The target was UPF0102 protein VQ03_03715 from Methylobacterium.

Target sequence: MPAPWSSPAAPTMPARPEAARRRLHLARGRRAELLAALALLLKGYRPLAWRVSIGGGEIDLIVRRGDVVAFVEVKARPTLEEASLSIDARKRRLVSRAVRAWIAREPWSAGLTLRADAVFVAPGRWPRHVVSAFELETVR

Starting binder sequence: SKEKEEKWIEKARKIAPDYDDERIEKILDRIKNDPMVQELLEQLLKEFSDDKELAERAEAGLKIIE

Modelled complex:
């Protein structure tokens, strides 16, 4: 049974100023992930898992539509233009490693198309979904 | 809950009038039958409760989504 919603609790807890800033950043990241998942749901994708830490990396969101499994990086920035600049080579390697570990644990996915997507989120704008934002080193 | 699911179904029909019946039915089926979709919608309601921001984002998304 997947439990992607077990990420950090709602921001009702009091905290020191420094911890409050971290919780605020996590809450904004949570909102972006929720909007990304909604945008993908409306395009026919079904959420499979959230914030998966595996193989030394982390995947923000995993979704499926038909024979495609998409490993989604969600980026929230003040503008969509700024958000599109943020997936560097180190992040791509970490995601690829996490995907390899995912495949080893989820063999049902071996015959499906595996894809690395991104969703860019900015205030006042609908999330921008980029199919195949980069190539996974684990797939063709 | 079923009451929350029915509220979301009504909102989806009002917000996504341009989706064909087949796409709407697939989304509704997932709302009814997929626990992860239900949790997504519950969390959206919590994080964006009666929030003008969610309404503006949903309206913008309906103009853009394929």
């Amino acid at each position: 049974m997947p439990a992607p919603w077990s990420s950090p609790a709602a921001p009702t807890m009091p905290a020191r100023p420094e911890a409050a800033r971290r919780r605020l950043h996590l809450a904004r990241g949570r909102r972006a992930e929720l909007l990304a998942a909604l945008a993908l749901l409306l395009k026919g994708y079904r959420p499979l898992a959230w914030r998966v830490s595996i193989g030394g990396g982390e995947i923000d969101l995993i979704v499926r539509r038909g024979d495609v499994v998409a490993f989604v990086e969600v980026k929230a920035r003040p503008t969509l233009e700024e958000a599109s600049l943020s997936i560097d080579a180190r992040k791509r390697r970490l995601v690829s490693r996490a995907v390899r570990a995912w495949i080893a644990r989820e063999p049902w996915s071996a015959g499906l198309t595996l894809r690395a997507d991104a969703v860019f989120v900015a205030p006042g704008r609908w999330p921008r979904h980029v199919v195949s934002a980069f190539e996974l080193e684990t797939v063709r | 809950s079923k009451e929350k699911e029915e509220k979301w179904i009504e909102k989806a029909r009002k917000i996504a009038p341009d989706y064909d019946d087949e796409r709407i039915e697939k989304i509704l089926d997932r709302i009814k039958n997929d626990p992860m979709v239900q949790e997504l919608l519950e969390q959206l309601l919590k994080e964006f409760s009666d929030d003008k921001e969610l309404a503006e984002r949903a309206e913008a998304g309906l103009k853009i989504i394929e």

All structures and outcomes described here were predicted computationally, and none was tested by experiment.

## Design 1: L44H

The predicted interaction between the target and the L44H variant suffered greatly. In the starting binder, which served as the reference, L44 in helix 3 lay against target L34 and L38. With histidine there, no reliable binding mode emerged, probably because a polar ring is poorly suited to burial against two leucines.

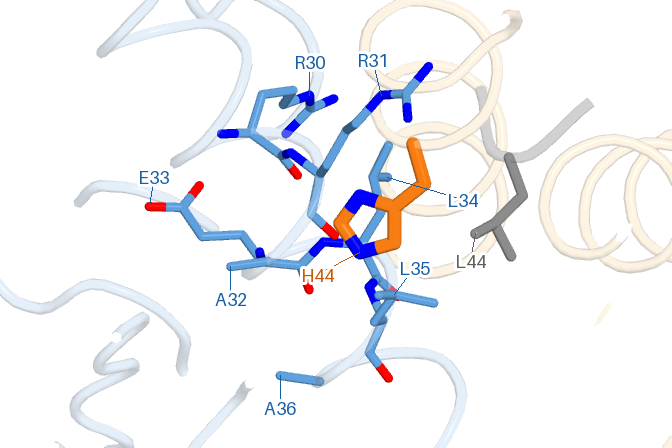
L44H overlaid on the reference pose, with the old side chain in gray, the new one in orange and target residues, including R31, L34 and L35, in blue. Dashes in these pictures mark polar contacts in a single prediction; the discussion ignores those that don't recur across predictions.

## Design 2: R23K

With R23K, predicted affinity stayed about level with the reference. R23, in binder helix 2, only grazed target L42, and lysine made no lasting contact. Although the binder shifted, trading one positive side chain for another at the edge of the interface appeared to matter little.

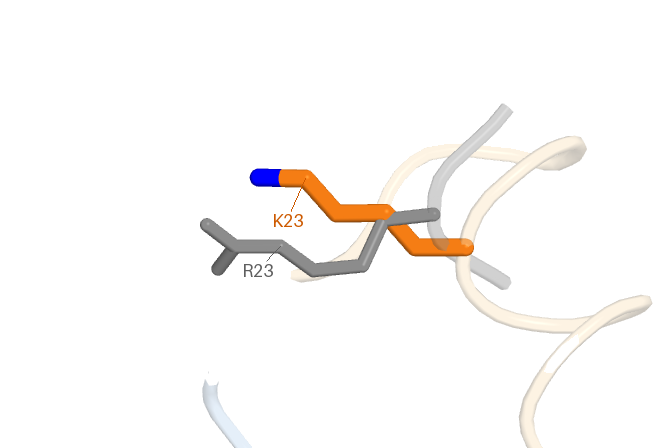
R23K, with the earlier binder overlaid on the new pose and no target residue near enough to draw.

## Design 3: R30W and L44V

Modelled binding after R30W and L44V was stronger. In binder helix 2, R30 had hydrogen-bonded to the backbone of target G44, whereas tryptophan spread across target L41, G44, Y45 and R46. The smaller valine kept target L38 but no longer reached L34. As the binder moved, its D34 formed a salt bridge with target R46 and its L40 met target L41. The broad indole ring plausibly helped, but this design did not separate the two swaps. Both were carried into the new reference.

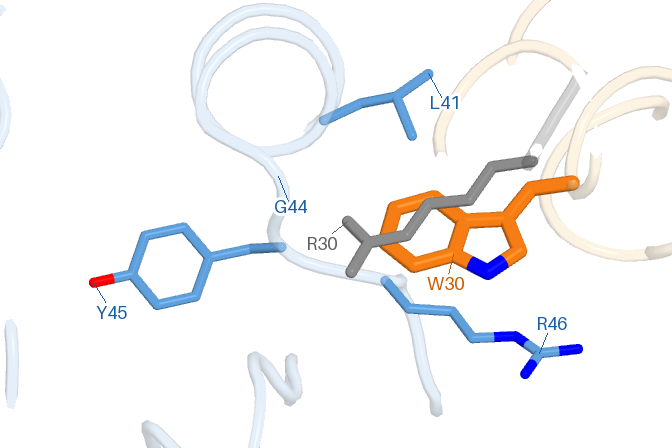
R30W beside target L41, G44, Y45 and R46.

## Design 4: V37M and L40W

Introducing V37M and L40W brought a steep decline in predicted binding. In binder helix 3, V37 had touched target L41 and P47, while L40 sat among target L34, A37, L41 and W50. The variant could not be placed reliably. Both swaps added bulk, which suggested crowding, although the loss could not be assigned to either one.

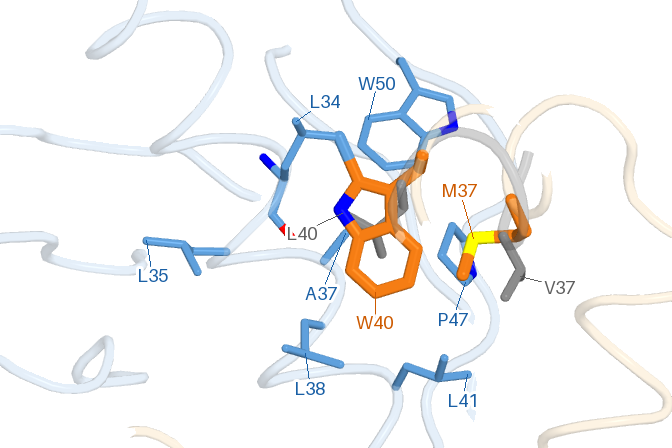
V37M and L40W among target L34, A37, L38, L41, P47 and W50.

## Design 5: E47F

The computed effect of E47F on binding was roughly neutral. E47, in binder helix 3, had formed a salt bridge with target R31. Phenylalanine gave this up, kept the backbone hydrogen bond to R31 and the contact with target L34, and also reached target R30. Added packing may have offset the lost charge pair. The swap was not kept.

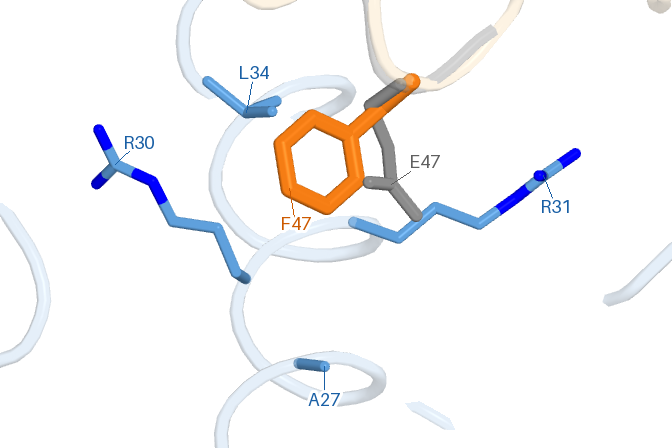
E47F with target A27, R30, R31 and L34.

## Design 6: R23T

In this binder, R23T was predicted to be a neutral change for binding. The reference placed R23 against target K43 and near the like charge of target R65. Threonine removed that charge but only brushed target K43 and G44, while binder Y19 gained contact with K43. These small changes may have cancelled out.

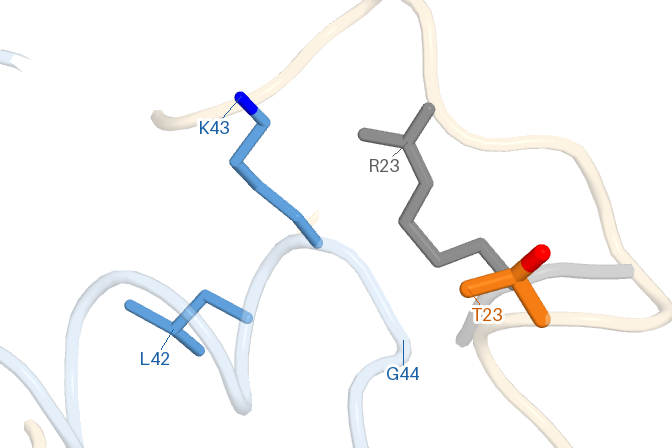
R23T near target L42, K43 and G44.

## Design 7: R23M

The modelled interaction between the target and the R23M variant was essentially unaffected. Methionine lay against target G44 instead of K43 and carried no charge to repel target R65, but in the shifted pose binder W30 lost target Y45. Position 23 thus seemed tolerant of positive, polar and nonpolar side chains, and arginine stayed.

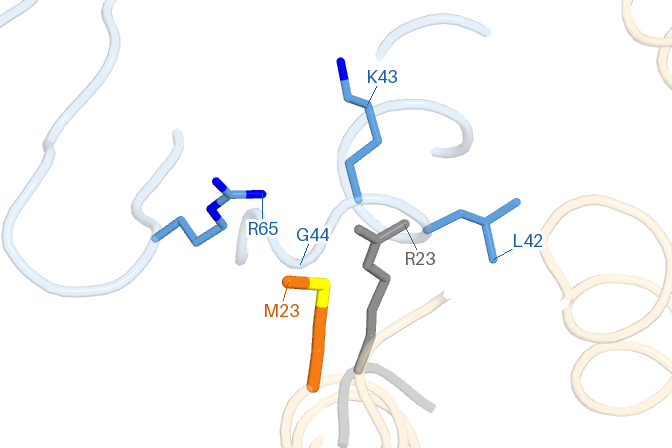
R23M with target L42, K43, G44 and R65.

## Design 8: L40I and F48I

With L40I and F48I, predicted affinity fell below that of the reference. At binder position 40, isoleucine kept target A37 and W50 and gained P47, but lost L34 and L41. Binder F48, in the loop after helix 3, had covered target R31, L34 and L35, whereas I48 made no stable contact. The binder shifted, and its D51 formed a salt bridge with target R31 as its E47 lost the backbone hydrogen bond there. Beta-branched side chains may have reached the target leucines less well, though either swap could have caused the decline.

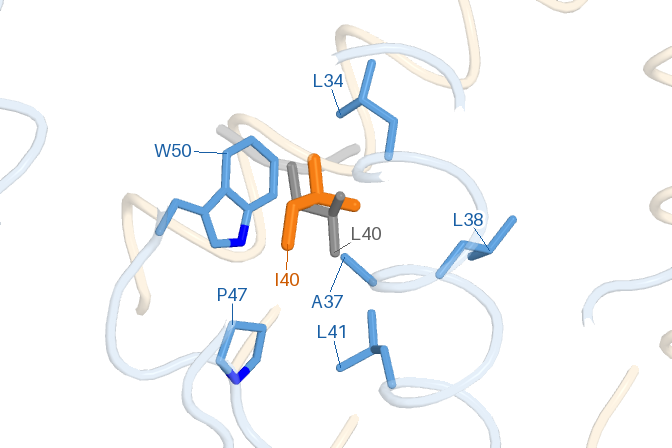
L40I among target L34, A37, L38, L41, P47 and W50.

## Design 9: W30E

Computed binding after W30E was much weaker. Where tryptophan had spanned target L41, G44, Y45 and R46, glutamate only skimmed R46. The binder shifted, and new contacts from its I15, Y19 and I31 did not make up the difference. Nonpolar coverage seemed more valuable here than a negative charge near the target's arginine.

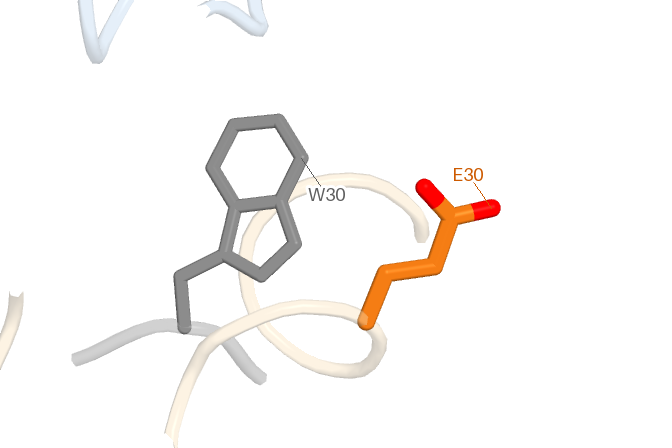
W30E, with the earlier binder superimposed on the new pose and no target residue within drawing range.

## Design 10: K46R

Introducing K46R produced no appreciable shift in expected binding. Neither side chain at this position in binder helix 3 engaged the target steadily, which probably explained the tolerance. The pose moved and binder F48 lost target L34 without evident cost. The reference was unchanged.

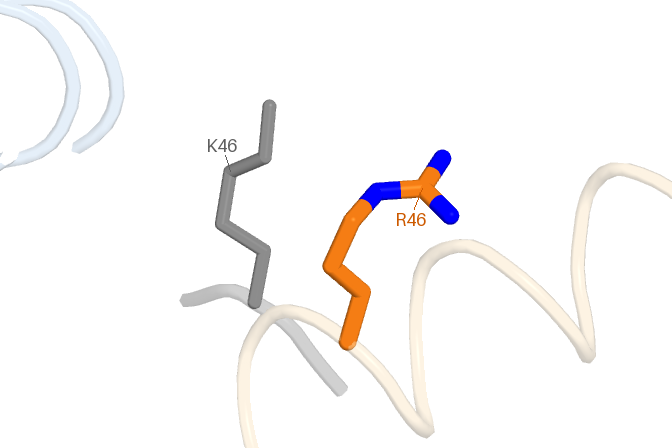
K46R, with the earlier binder fitted to the new pose and no target residue close enough to show.

## Design 11: L40F and F48M

The predicted effect of L40F and F48M on binding was strongly negative. Binder L40 and F48 had both rested on the target helix around L34, and the variant had no dependable pose. A rigid ring at position 40, the loss of one at position 48, or both could have spoiled the fit.

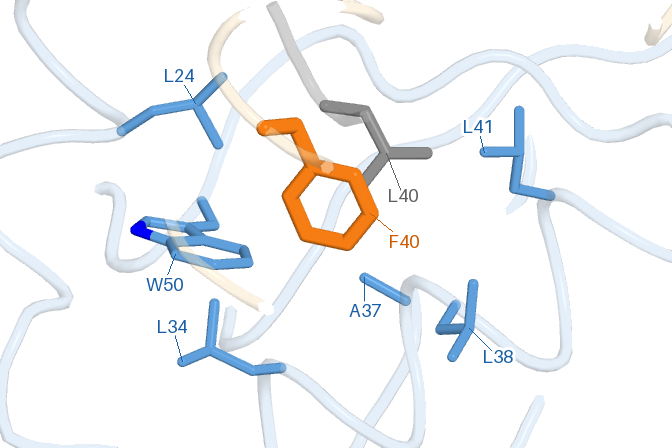
L40F with target L24, L34, A37, L38, L41 and W50.

## Design 12: L40F

Introduced alone, L40F was a major setback for modelled binding. Again no reliable pose emerged, so this swap was sufficient for a loss like that in design 11. Because phenylalanine is also hydrophobic, the site formed by target L34, A37, L41 and W50 appeared to select for leucine's size and shape.

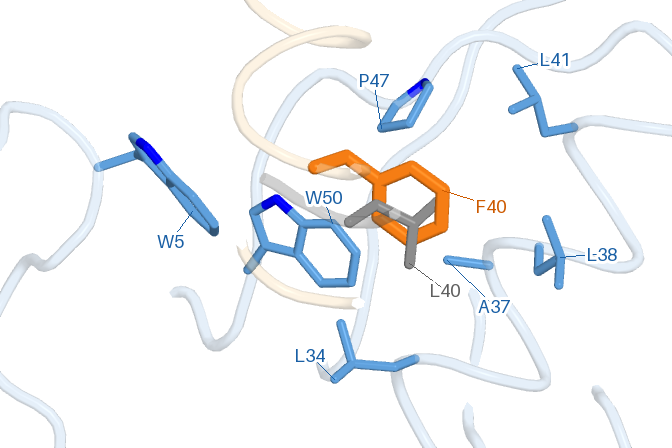
L40F among target residues including L34, A37, L41, P47 and W50.

## Design 13: Y19I

The predicted interaction with the target benefited from Y19I. In the loop after binder helix 1, tyrosine had leaned on target L42 and hydrogen-bonded to its backbone, whereas isoleucine hardly reached it. These local contacts did not explain the gain. It may have come from the accompanying shift, which brought binder I15 onto target L42 and W126 and gave binder E53 a salt bridge with target R31. This design became the reference.

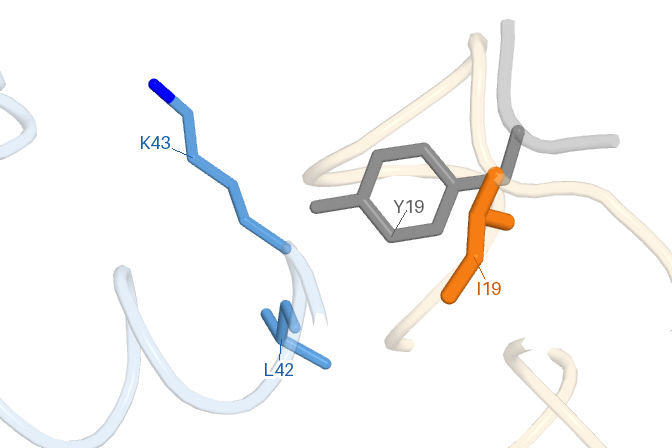
Y19I beside target L42 and K43.

## Design 14: W30G

With W30G, computed affinity diminished relative to the reference. Of tryptophan's contacts with target L41, G44, Y45 and R46, glycine retained only a faint one with R46. Binder M36 also lost target L48, and binder E47 no longer lay against target R31. As with glutamate, the loss of nonpolar surface was a likely cause, and glycine may also have loosened helix 2.

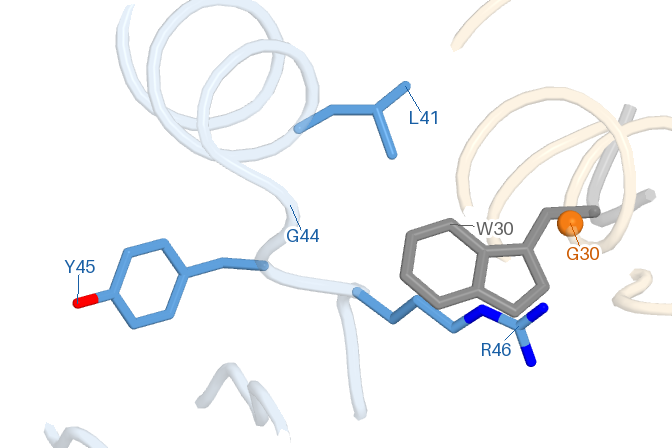
W30G with target L41, G44, Y45 and R46.

## Design 15: R57L

Predicted binding after R57L was much stronger. R57, in binder helix 4, had touched target L35, G124 and R125 and made hydrogen bonds to the target backbone at A122, R125 and W126, but it sat close to the positive charge of target R31. Leucine instead settled against target L38. The binder shifted so that its W8, A16 and I19 all met target L42, while some contacts with target R31 and L35 disappeared, including the salt bridge from binder E53. Relief of charge repulsion and better hydrophobic packing probably outweighed the lost polar bonds. The swap was carried into the reference.

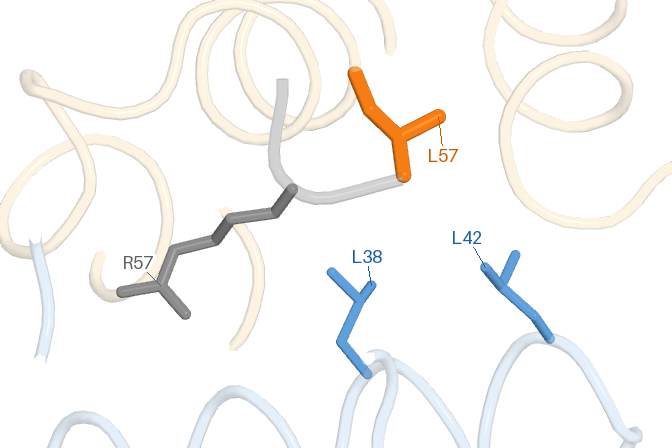
R57L near target L38 and L42, with the earlier binder overlaid on the new pose.

## Design 16: L40Y

Introducing L40Y led to a decline in modelled binding. Tyrosine kept all of leucine's partners, added target L38, and hydrogen-bonded to the backbone of target L34 and L38. However, binder M36, V37 and V44 lost their contacts with target W50, L41 and L38, respectively. The larger ring apparently gained its contacts at the expense of its neighbours in helix 3.

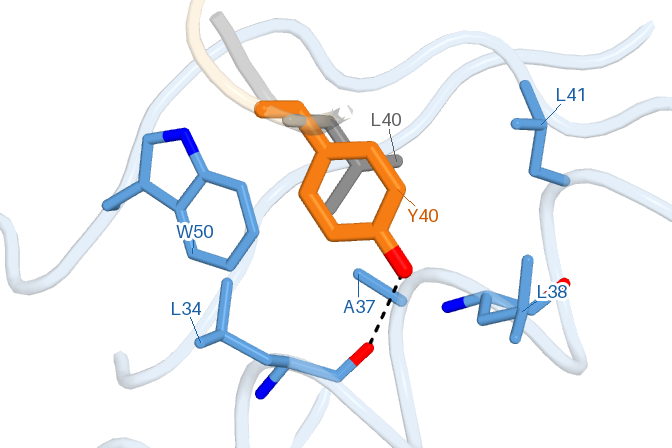
L40Y among target L34, A37, L38, L41 and W50.

## Design 17: V44M

The expected effect of V44M on binding was about neutral. Methionine reached target L34 as well as L38, much as the starting leucine had. Binder F48 regained target L35, while binder L54 lost target W126. Position 44 seemed to accept nonpolar side chains of different lengths, and valine was retained.

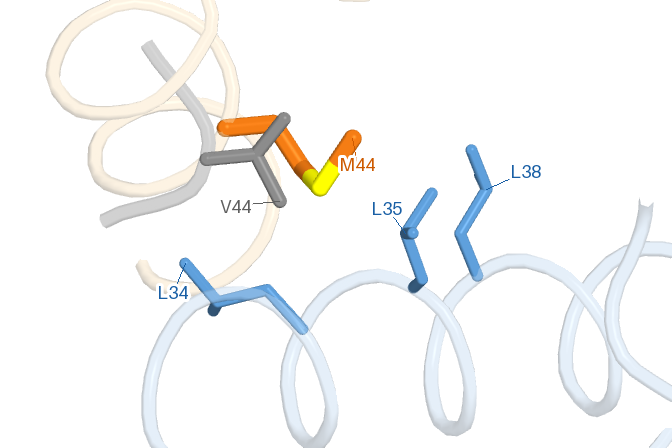
V44M beside target L34, L35 and L38.

## Design 18: W30L and Q43M

Together, W30L and Q43M were a neutral change for predicted binding. Leucine kept only target R46 from tryptophan's partners, while methionine in binder helix 3 added target W50 to glutamine's contact with L34. Binder I19 lost target L42. Either leucine supplied enough nonpolar surface at position 30 or methionine compensated for a loss there. Neither swap was kept.

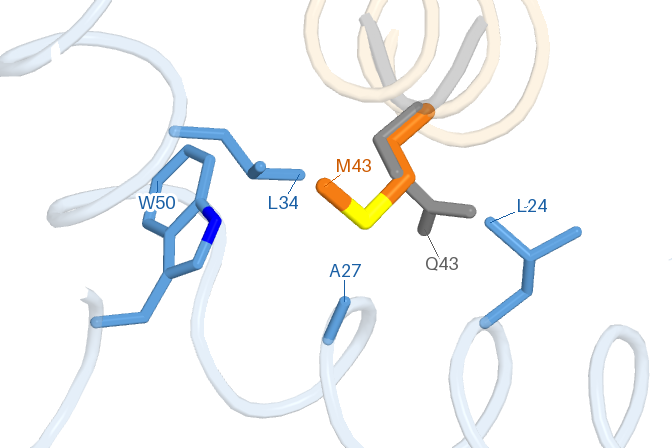
Q43M with target L24, A27, L34 and W50, with the earlier binder superimposed on the new pose.

## Design 19: W8Y

The computed interaction between the target and the W8Y variant was largely unaffected. W8, in binder helix 1, had rested on target L42, which the smaller tyrosine only grazed. Other binder residues also covered L42, perhaps making this contact dispensable. The reference kept tryptophan.

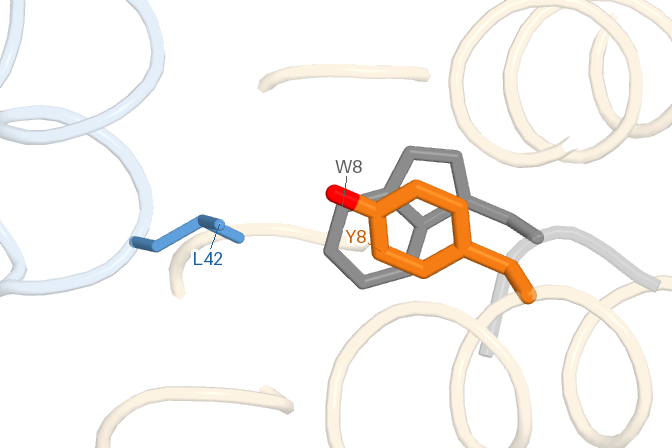
W8Y beside target L42.

## Best design and predicted preferences

Design 15 was the best of the series, carrying Y19I, R30W, L44V and R57L. Its predicted binding was far better than that of the starting binder, and its interface was modelled with confidence.

Final binder sequence: SKEKEEKWIEKARKIAPDIDDERIEKILDWIKNDPMVQELLEQVLKEFSDDKELAELAEAGLKIIE

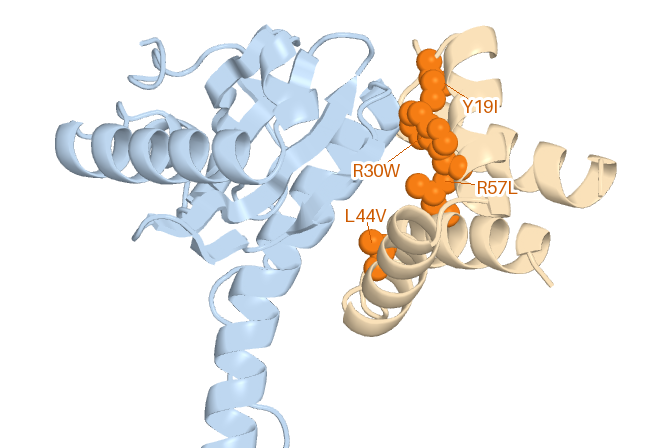
The whole final complex, with the target in pale blue, the binder in pale orange and side chains that differ from the start as orange spheres.

The predictions favored a binder that covered the target's leucine-rich helical face, L34, L38, L41 and L42, with well-fitted nonpolar side chains. Binder helix 3 carried much of this interface through M36, V37, L40 and V44. Leucine was preferred at position 40 over every alternative tried, whereas position 44 accepted several aliphatic side chains. Position 30 favored a sizeable hydrophobic residue, with tryptophan reaching from target L41 to R46. Leucine was strongly preferred to arginine at position 57, and isoleucine was preferred to tyrosine at position 19, within a nonpolar cluster around target L42. Salt bridges from binder D34 and D50 to target R46 and R31, respectively, flanked this core, and binder positions 8, 23, 46 and 47 tolerated the swaps tried.

The predictions argued against aromatic rings at binder position 40, histidine at 44, glutamate or glycine at 30, and a positive charge at 57 near target R31. They also disfavored enlarging one side chain when its added contacts came at the cost of the packing around it.